Editing a minibinder against a Prevotella anti-sigma factor antagonist

The target was an anti-sigma factor antagonist from Prevotella sp., or possibly one domain of it. Its binding site combined hydrophobic helical surfaces with a leucine-glycine-glycine loop and a few polar and charged side chains.

Target sequence: MFKITLSEQTEKLVFILVGDLDNAASPEAARGFEPVFERTDCNVLIDCTELNYISSSGLRILLNLYKHTHANHHWVTLKGMSNEVREVLVLGGFLQLFLTED

Starting 85-residue minibinder: SPELSRRAREILRRLREGEDVEELAREVARIVIEEARENGEDITDVYFDVLFEFLDFASSKEEYRQLKELFDYILKELEEERRRQ

Predicted starting complex, target first:
Amino acid sequence: MFKITLSEQTEKLVFILVGDLDNAASPEAARGFEPVFERTDCNVLIDCTELNYISSSGLRILLNLYKHTHANHHWVTLKGMSNEVREVLVLGGFLQLFLTED
Amino acid sequence: SPELSRRAREILRRLREGEDVEELAREVARIVIEEARENGEDITDVYFDVLFEFLDFASSKEEYRQLKELFDYILKELEEERRRQ
């Protein structure tokens, strides 16, 4: 089960992820993140506090967010990752693409 | 790509069978560089495509540990190859 919620703030886009971002959830996640690709002027915060799992298709979505924001001189911050999710994200230097917060 | 998926599975099998991780990493690094050049692709995109293919086939903490070691060596090889360029 997966849910993505968008909040908009004055200076950044905030997304809240809940549940398992697996292969089945990836189309919904990609649709939920579409507002990022409609802009070139904002940073992105992804609240992972309630994110329990992320698959390789979820990582591809995050990579695409990085590429878009980085090309526009902005960044993606990942907040509140569990140890399990962090262990996946650190593989191969992937987590280094992002800013992190507790 | 289907071809990267096949290569990732083959290399993961060889890693499980005890082939030298540093030699496997050199092989993967060369594949990444050659694919990026031949297809005009960003080397970072190819690298992460390969990482994600390996991740798709890993299913245990021990396999994730093996992948971490492999990719640490791959990154080292890619950095060394960039300096030679």

The binder's third helix supplied most of the starting interface. Its F48 and F52 lay against the patch formed by target L59, L63, F94 and L97, while its Y47, L51 and L55 met the target loop at L91 and G92, as did part of helix 4. Acidic binder side chains paired with target S56, R60 and K67.

All structures and outcomes here reflect a computed view of the interface, not laboratory measurements. Each step was made on, and compared with, the best design so far, called the template. Residues belong to the binder unless marked as the target's.

Step 1 combined F57L and Q66L, and predicted binding was improved. Neither position, in helices 3 and 4 respectively, kept a steady contact with the target before or after, so direct contacts did not explain the gain. Both edits entered the template, with their separate contributions unknown.

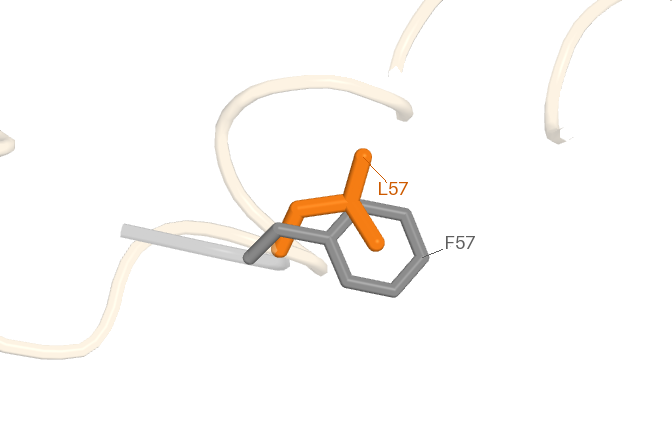
The F57L site, with no target residue near enough to show; close-ups have the old side chain in gray, the new one in orange and target residues in blue. Dashes in these pictures mark polar contacts in a single prediction; the text goes by what most predictions agree on, which may be fewer bonds.

In step 2, F48H was computed to be strongly unfavorable. Phenylalanine had rested against target L63, F94 and L97, but histidine reached only L63 of these, and binder L51 lost target G92. The smaller, more polar ring was probably a poor cover for this hydrophobic patch. F48 stayed.

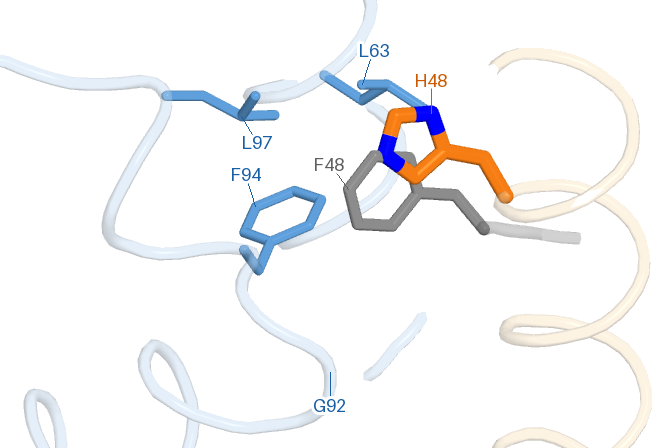
F48H with target L63, G92, F94 and L97.

Step 3 tried F48Y, which was predicted to be neutral. Tyrosine preserved the contacts with target L63, F94 and L97, suggesting that the six-membered ring mattered and that an added hydroxyl could be accommodated. The template kept phenylalanine.

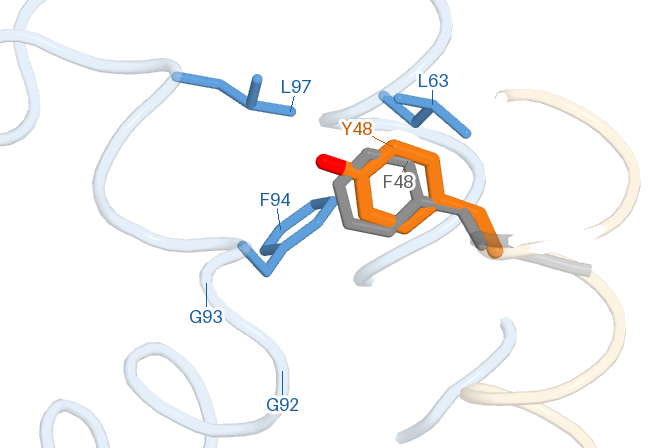
F48Y with target L63, G92, G93, F94 and L97.

With L51M and L55E in step 4, predicted binding was greatly reduced. Both helix 3 leucines had touched target L91. Methionine kept only target G92, while glutamate remained against target L91, placing a charge beside a hydrocarbon side chain. Either change could have been costly, and gains elsewhere, including a salt bridge from E53 to target R60, did not compensate. The pair was discarded.

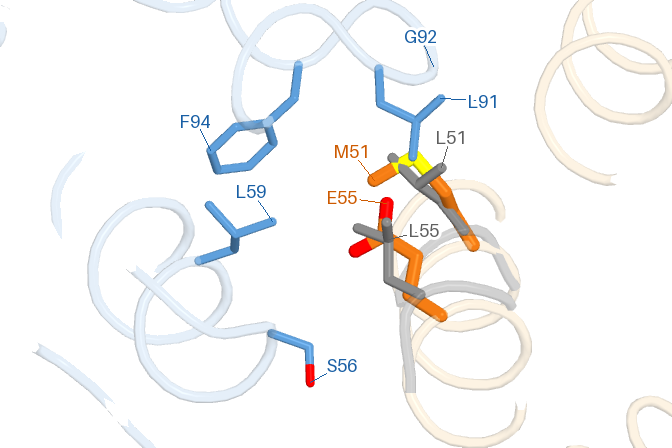
L51M and L55E with target S56, L59, L91, G92 and F94.

Step 5, L55I, was predicted to be beneficial. Isoleucine held the contact with target L91 and also reached target L59, while Y64 in helix 4 gained target V88. Leucine and isoleucine are equal in size, so the advantage probably came from shape, with branching nearer the backbone giving a closer fit. I55 was carried forward.

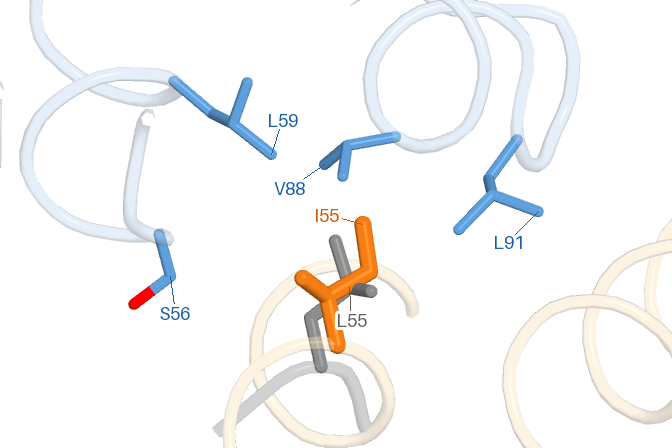
L55I with target S56, L59, V88 and L91.

Step 6 paired D45L with F52Y and was computed to be highly unfavorable. Position 45 exchanged its salt bridge to target K67 for packing against target L63 and K67. At 52, tyrosine retained target L59, R60 and F94 but lost L63. The contacts of L51 with target L91 and Y64 with target V88 also disappeared. The missing charge pair or a poorly accommodated hydroxyl could have been responsible, and neither edit was kept.

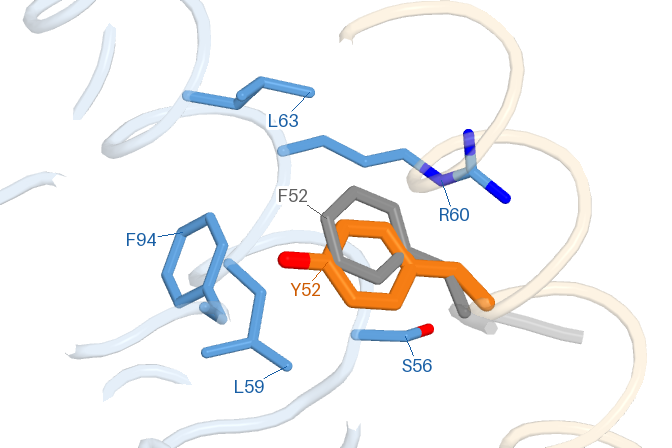
F52Y with target S56, L59, R60, L63 and F94.

R7K and R82K, in step 7, left predicted binding unchanged. These swaps in helices 1 and 4 conserved positive charge at positions with no lasting target contact. The template remained as it was.

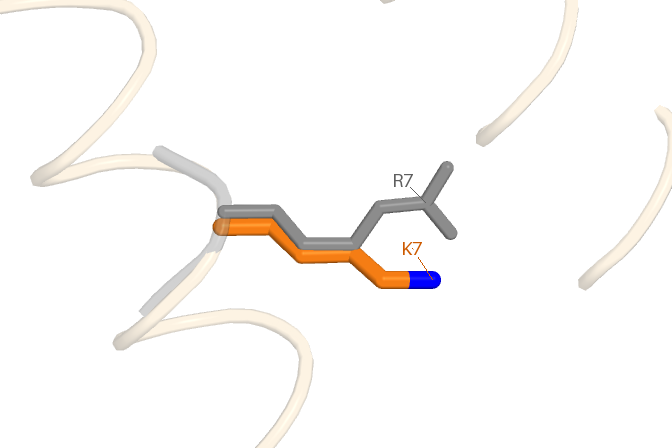
R7K, with no target residue close enough to draw.

In step 8, D49Q was predicted to be neutral. The salt bridge from helix 3 to target R60 gave way to a glancing contact, while D45 added packing against target K67. That bridge appeared dispensable, although the edit was not adopted.

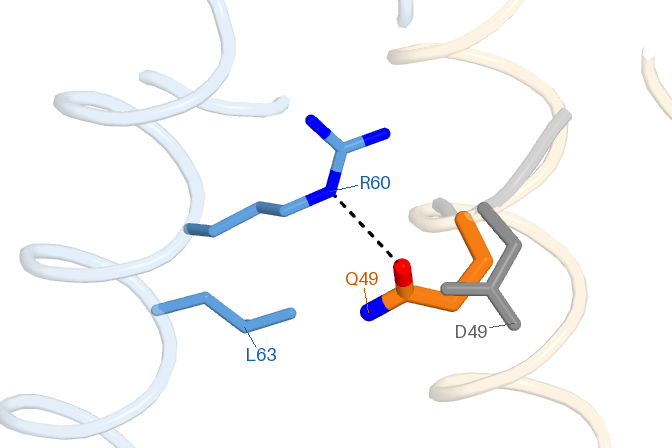
D49Q with target R60 and L63.

Step 9 introduced L12F and D42E, and predicted binding was essentially unchanged. Both side chains grew, one in helix 1 and one in a loop, but neither engaged the target in its old or new form. They were not carried forward.

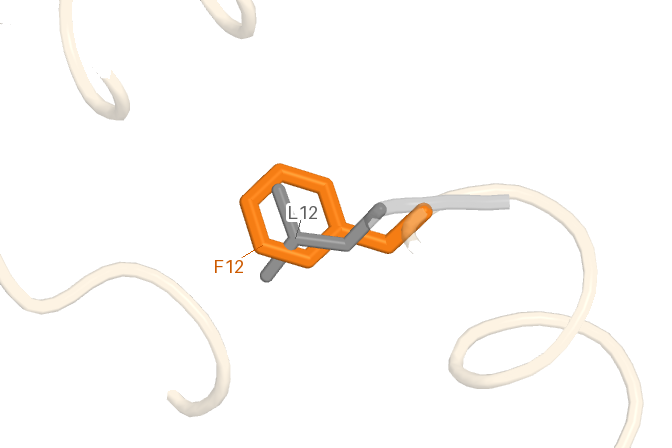
L12F, with no target residue in range.

The edits of step 10, I55L and I74A, were predicted to be strongly deleterious. The restored leucine touched target S56 instead of L59 and L91. L51 also lost target L91, and Y64 lost target V88 and L91. Undoing step 5 plausibly accounted for part of the decline. Position 74 had no steady target contact, but shortening it may have disturbed the packing of helix 4 within the binder. Both isoleucines stayed.

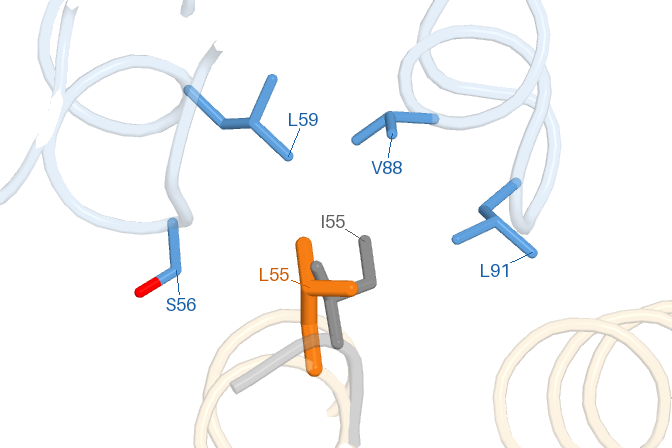
I55L with target S56, L59, V88 and L91.

Step 11 made L51N and F52W, and predicted binding was sharply reduced. Asparagine gave up target L91 and only grazed target G92. Tryptophan kept all the partners of phenylalanine and added target S56. Although F71 gained target L91, I55 lost target L59 and Y64 lost target V88. A polar residue at the loop, a bulky ring displacing its neighbors, or both may have spoiled the fit, and the pair was dropped.

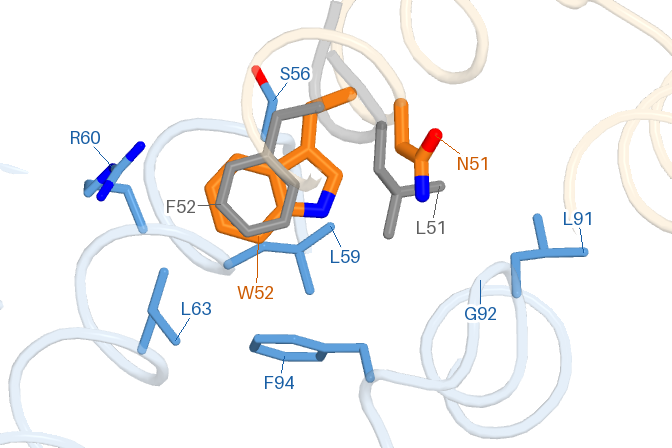
L51N and F52W with target S56, L59, R60, L63, L91, G92 and F94.

L75R, in step 12, was computed to make little difference. This helix 4 leucine had only brushed target G92 and G93, and arginine settled against the first of them. The position was probably peripheral enough for the charge to remain in water. The template retained L75.

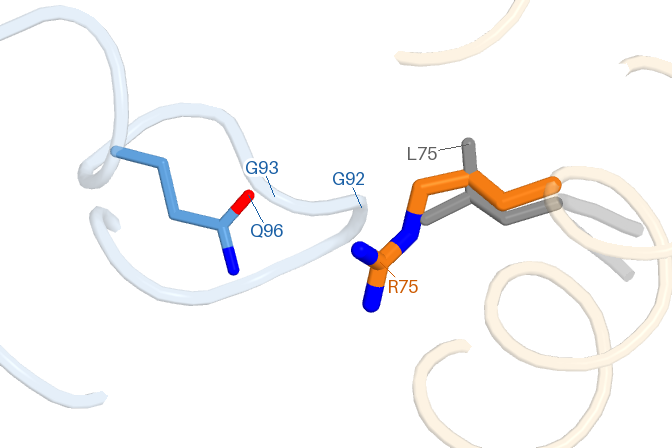
L75R with target G92, G93 and Q96.

In step 13, F52L with I55V reduced predicted binding. Leucine at 52 met the same target residues as phenylalanine, but valine at 55 traded target L59 and L91 for S56, and Y64 lost target V88. The salt bridges also shifted, as D49 left target R60 and replaced D45 as the partner of target K67. The smaller side chains may have filled the hydrophobic surface less completely, though their effects could not be separated. Neither was kept.

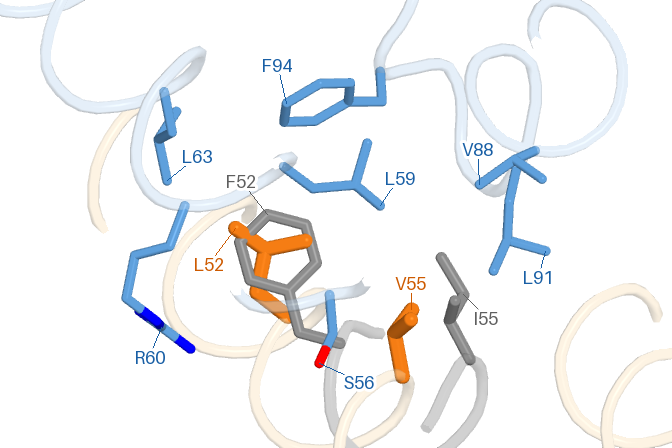
F52L and I55V with target S56, L59, R60, L63, V88, L91 and F94.

Step 14, K68L, was computed to be unfavorable. Lysine in helix 4 had made only marginal contact with target L91, whereas leucine packed against it. The contacts did not explain the decline, which showed that an added hydrophobic contact need not improve a prediction. K68 stayed.

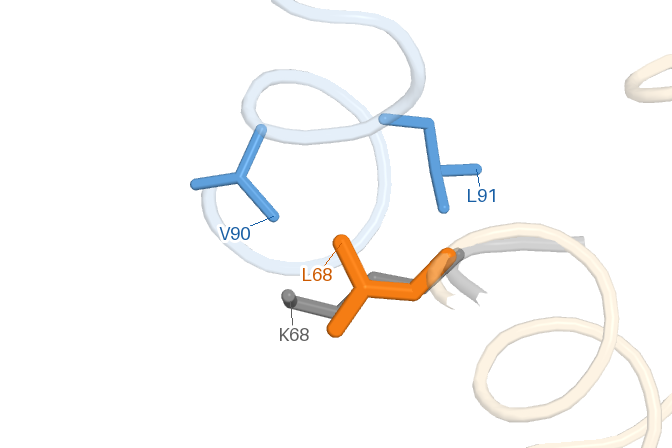
K68L with target V90 and L91.

Step 15 brought R7K and F48Y together and was predicted to be neutral. Position 7 still lacked a steady target contact, and tyrosine again covered target L63, F94 and L97. This agreed with steps 3 and 7, and the template was not altered.

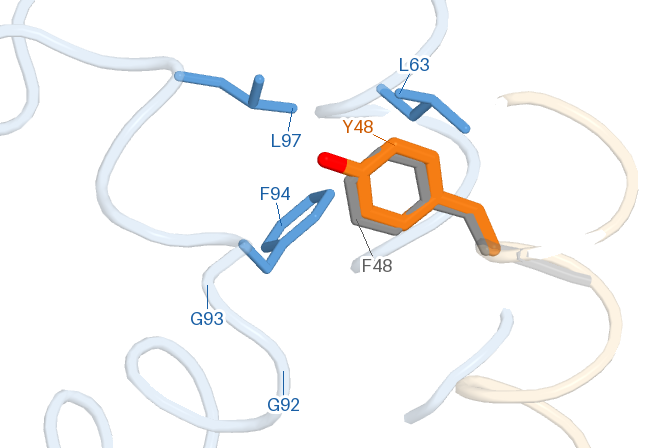
F48Y beside target L63, G92, G93, F94 and L97.

After L51K and K61E in step 16, predicted binding was greatly reduced. In the template, L51 lay against target L91 and G92, and K61 in helix 4 formed a salt bridge with target E87. The edited binder could not be placed reliably, so its contacts were unknown. Burying a lysine and setting two glutamates face to face were both plausible penalties. The edits were discarded.

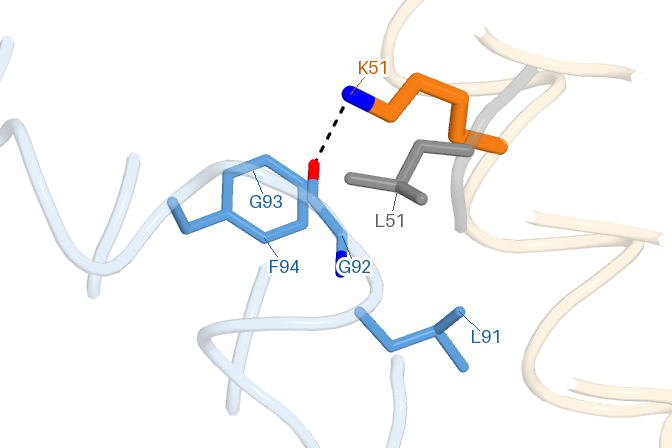
L51K with target L91, G92, G93 and F94.

Step 17 tested D49W, which left predicted binding about the same. The salt bridge to target R60 was lost, and the large ring hardly reached that residue. As with glutamine, the result suggested a tolerant position at the rim of the interface. D49 was retained.

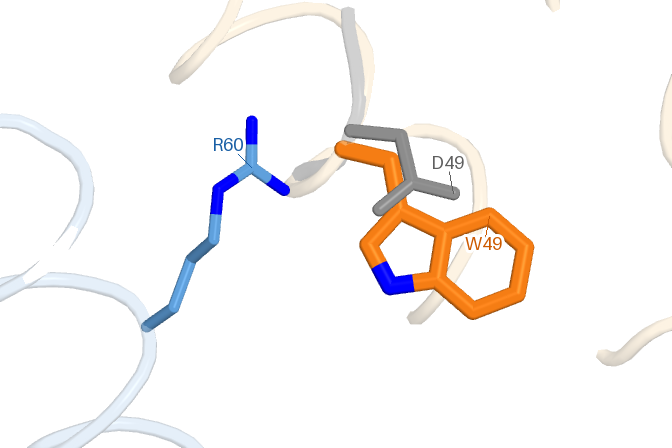
D49W with target R60.

In step 18, D56I was predicted to be strongly deleterious. The helix 3 aspartate had formed a hydrogen bond with target S56. Isoleucine could only rest against the serine, probably leaving its hydroxyl without a good partner, and Y64 lost target V88 as well. The edit was rejected.

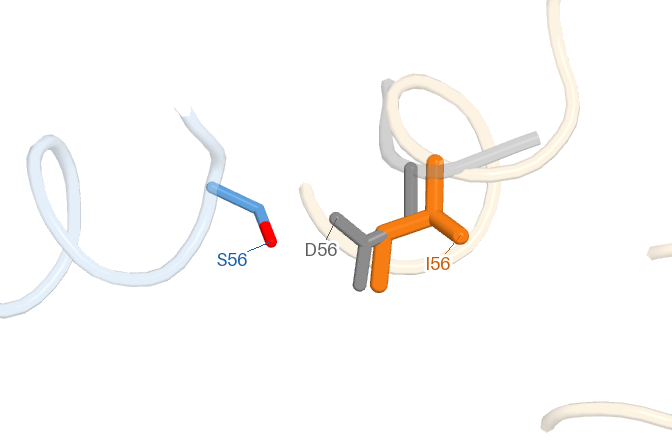
D56I with target S56.

The best design overall was therefore the template from step 5, carrying L55I, F57L and Q66L. Its predicted binding was greatly improved over the start, and its interface was modelled with confidence.

Final sequence: SPELSRRAREILRRLREGEDVEELAREVARIVIEEARENGEDITDVYFDVLFEFIDLASSKEEYRLLKELFDYILKELEEERRRQ

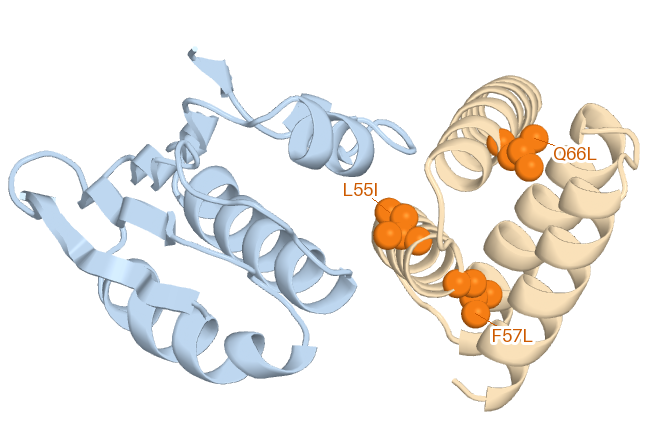
The final complex, with the target in pale blue, the binder in pale orange and side chains that differ from the start as orange spheres.

Against this target, the predictions favored a closely fitted hydrophobic face on helix 3. Position 48 accepted phenylalanine or tyrosine over target L63, F94 and L97, and position 55 did best with isoleucine spanning target L59 and L91. Leucine at 51 and phenylalanine at 52 also appeared preferred, although their replacements were tested only alongside other edits. Among polar contacts, aspartate at 56, bonded to target S56, had the clearest support. The best design also paired D45 with target K67, K61 with target E87, Y47 with the backbone of target G92, and Y64 with target V88 and L91, though none of these was tested alone. Positions 49 and 75 tolerated the changes tried. The predictions argued against histidine at 48, isoleucine at 56 and leucine at 68 and, less certainly, against polar or charged residues at 51 and 55 or changes of size at 52 and 55.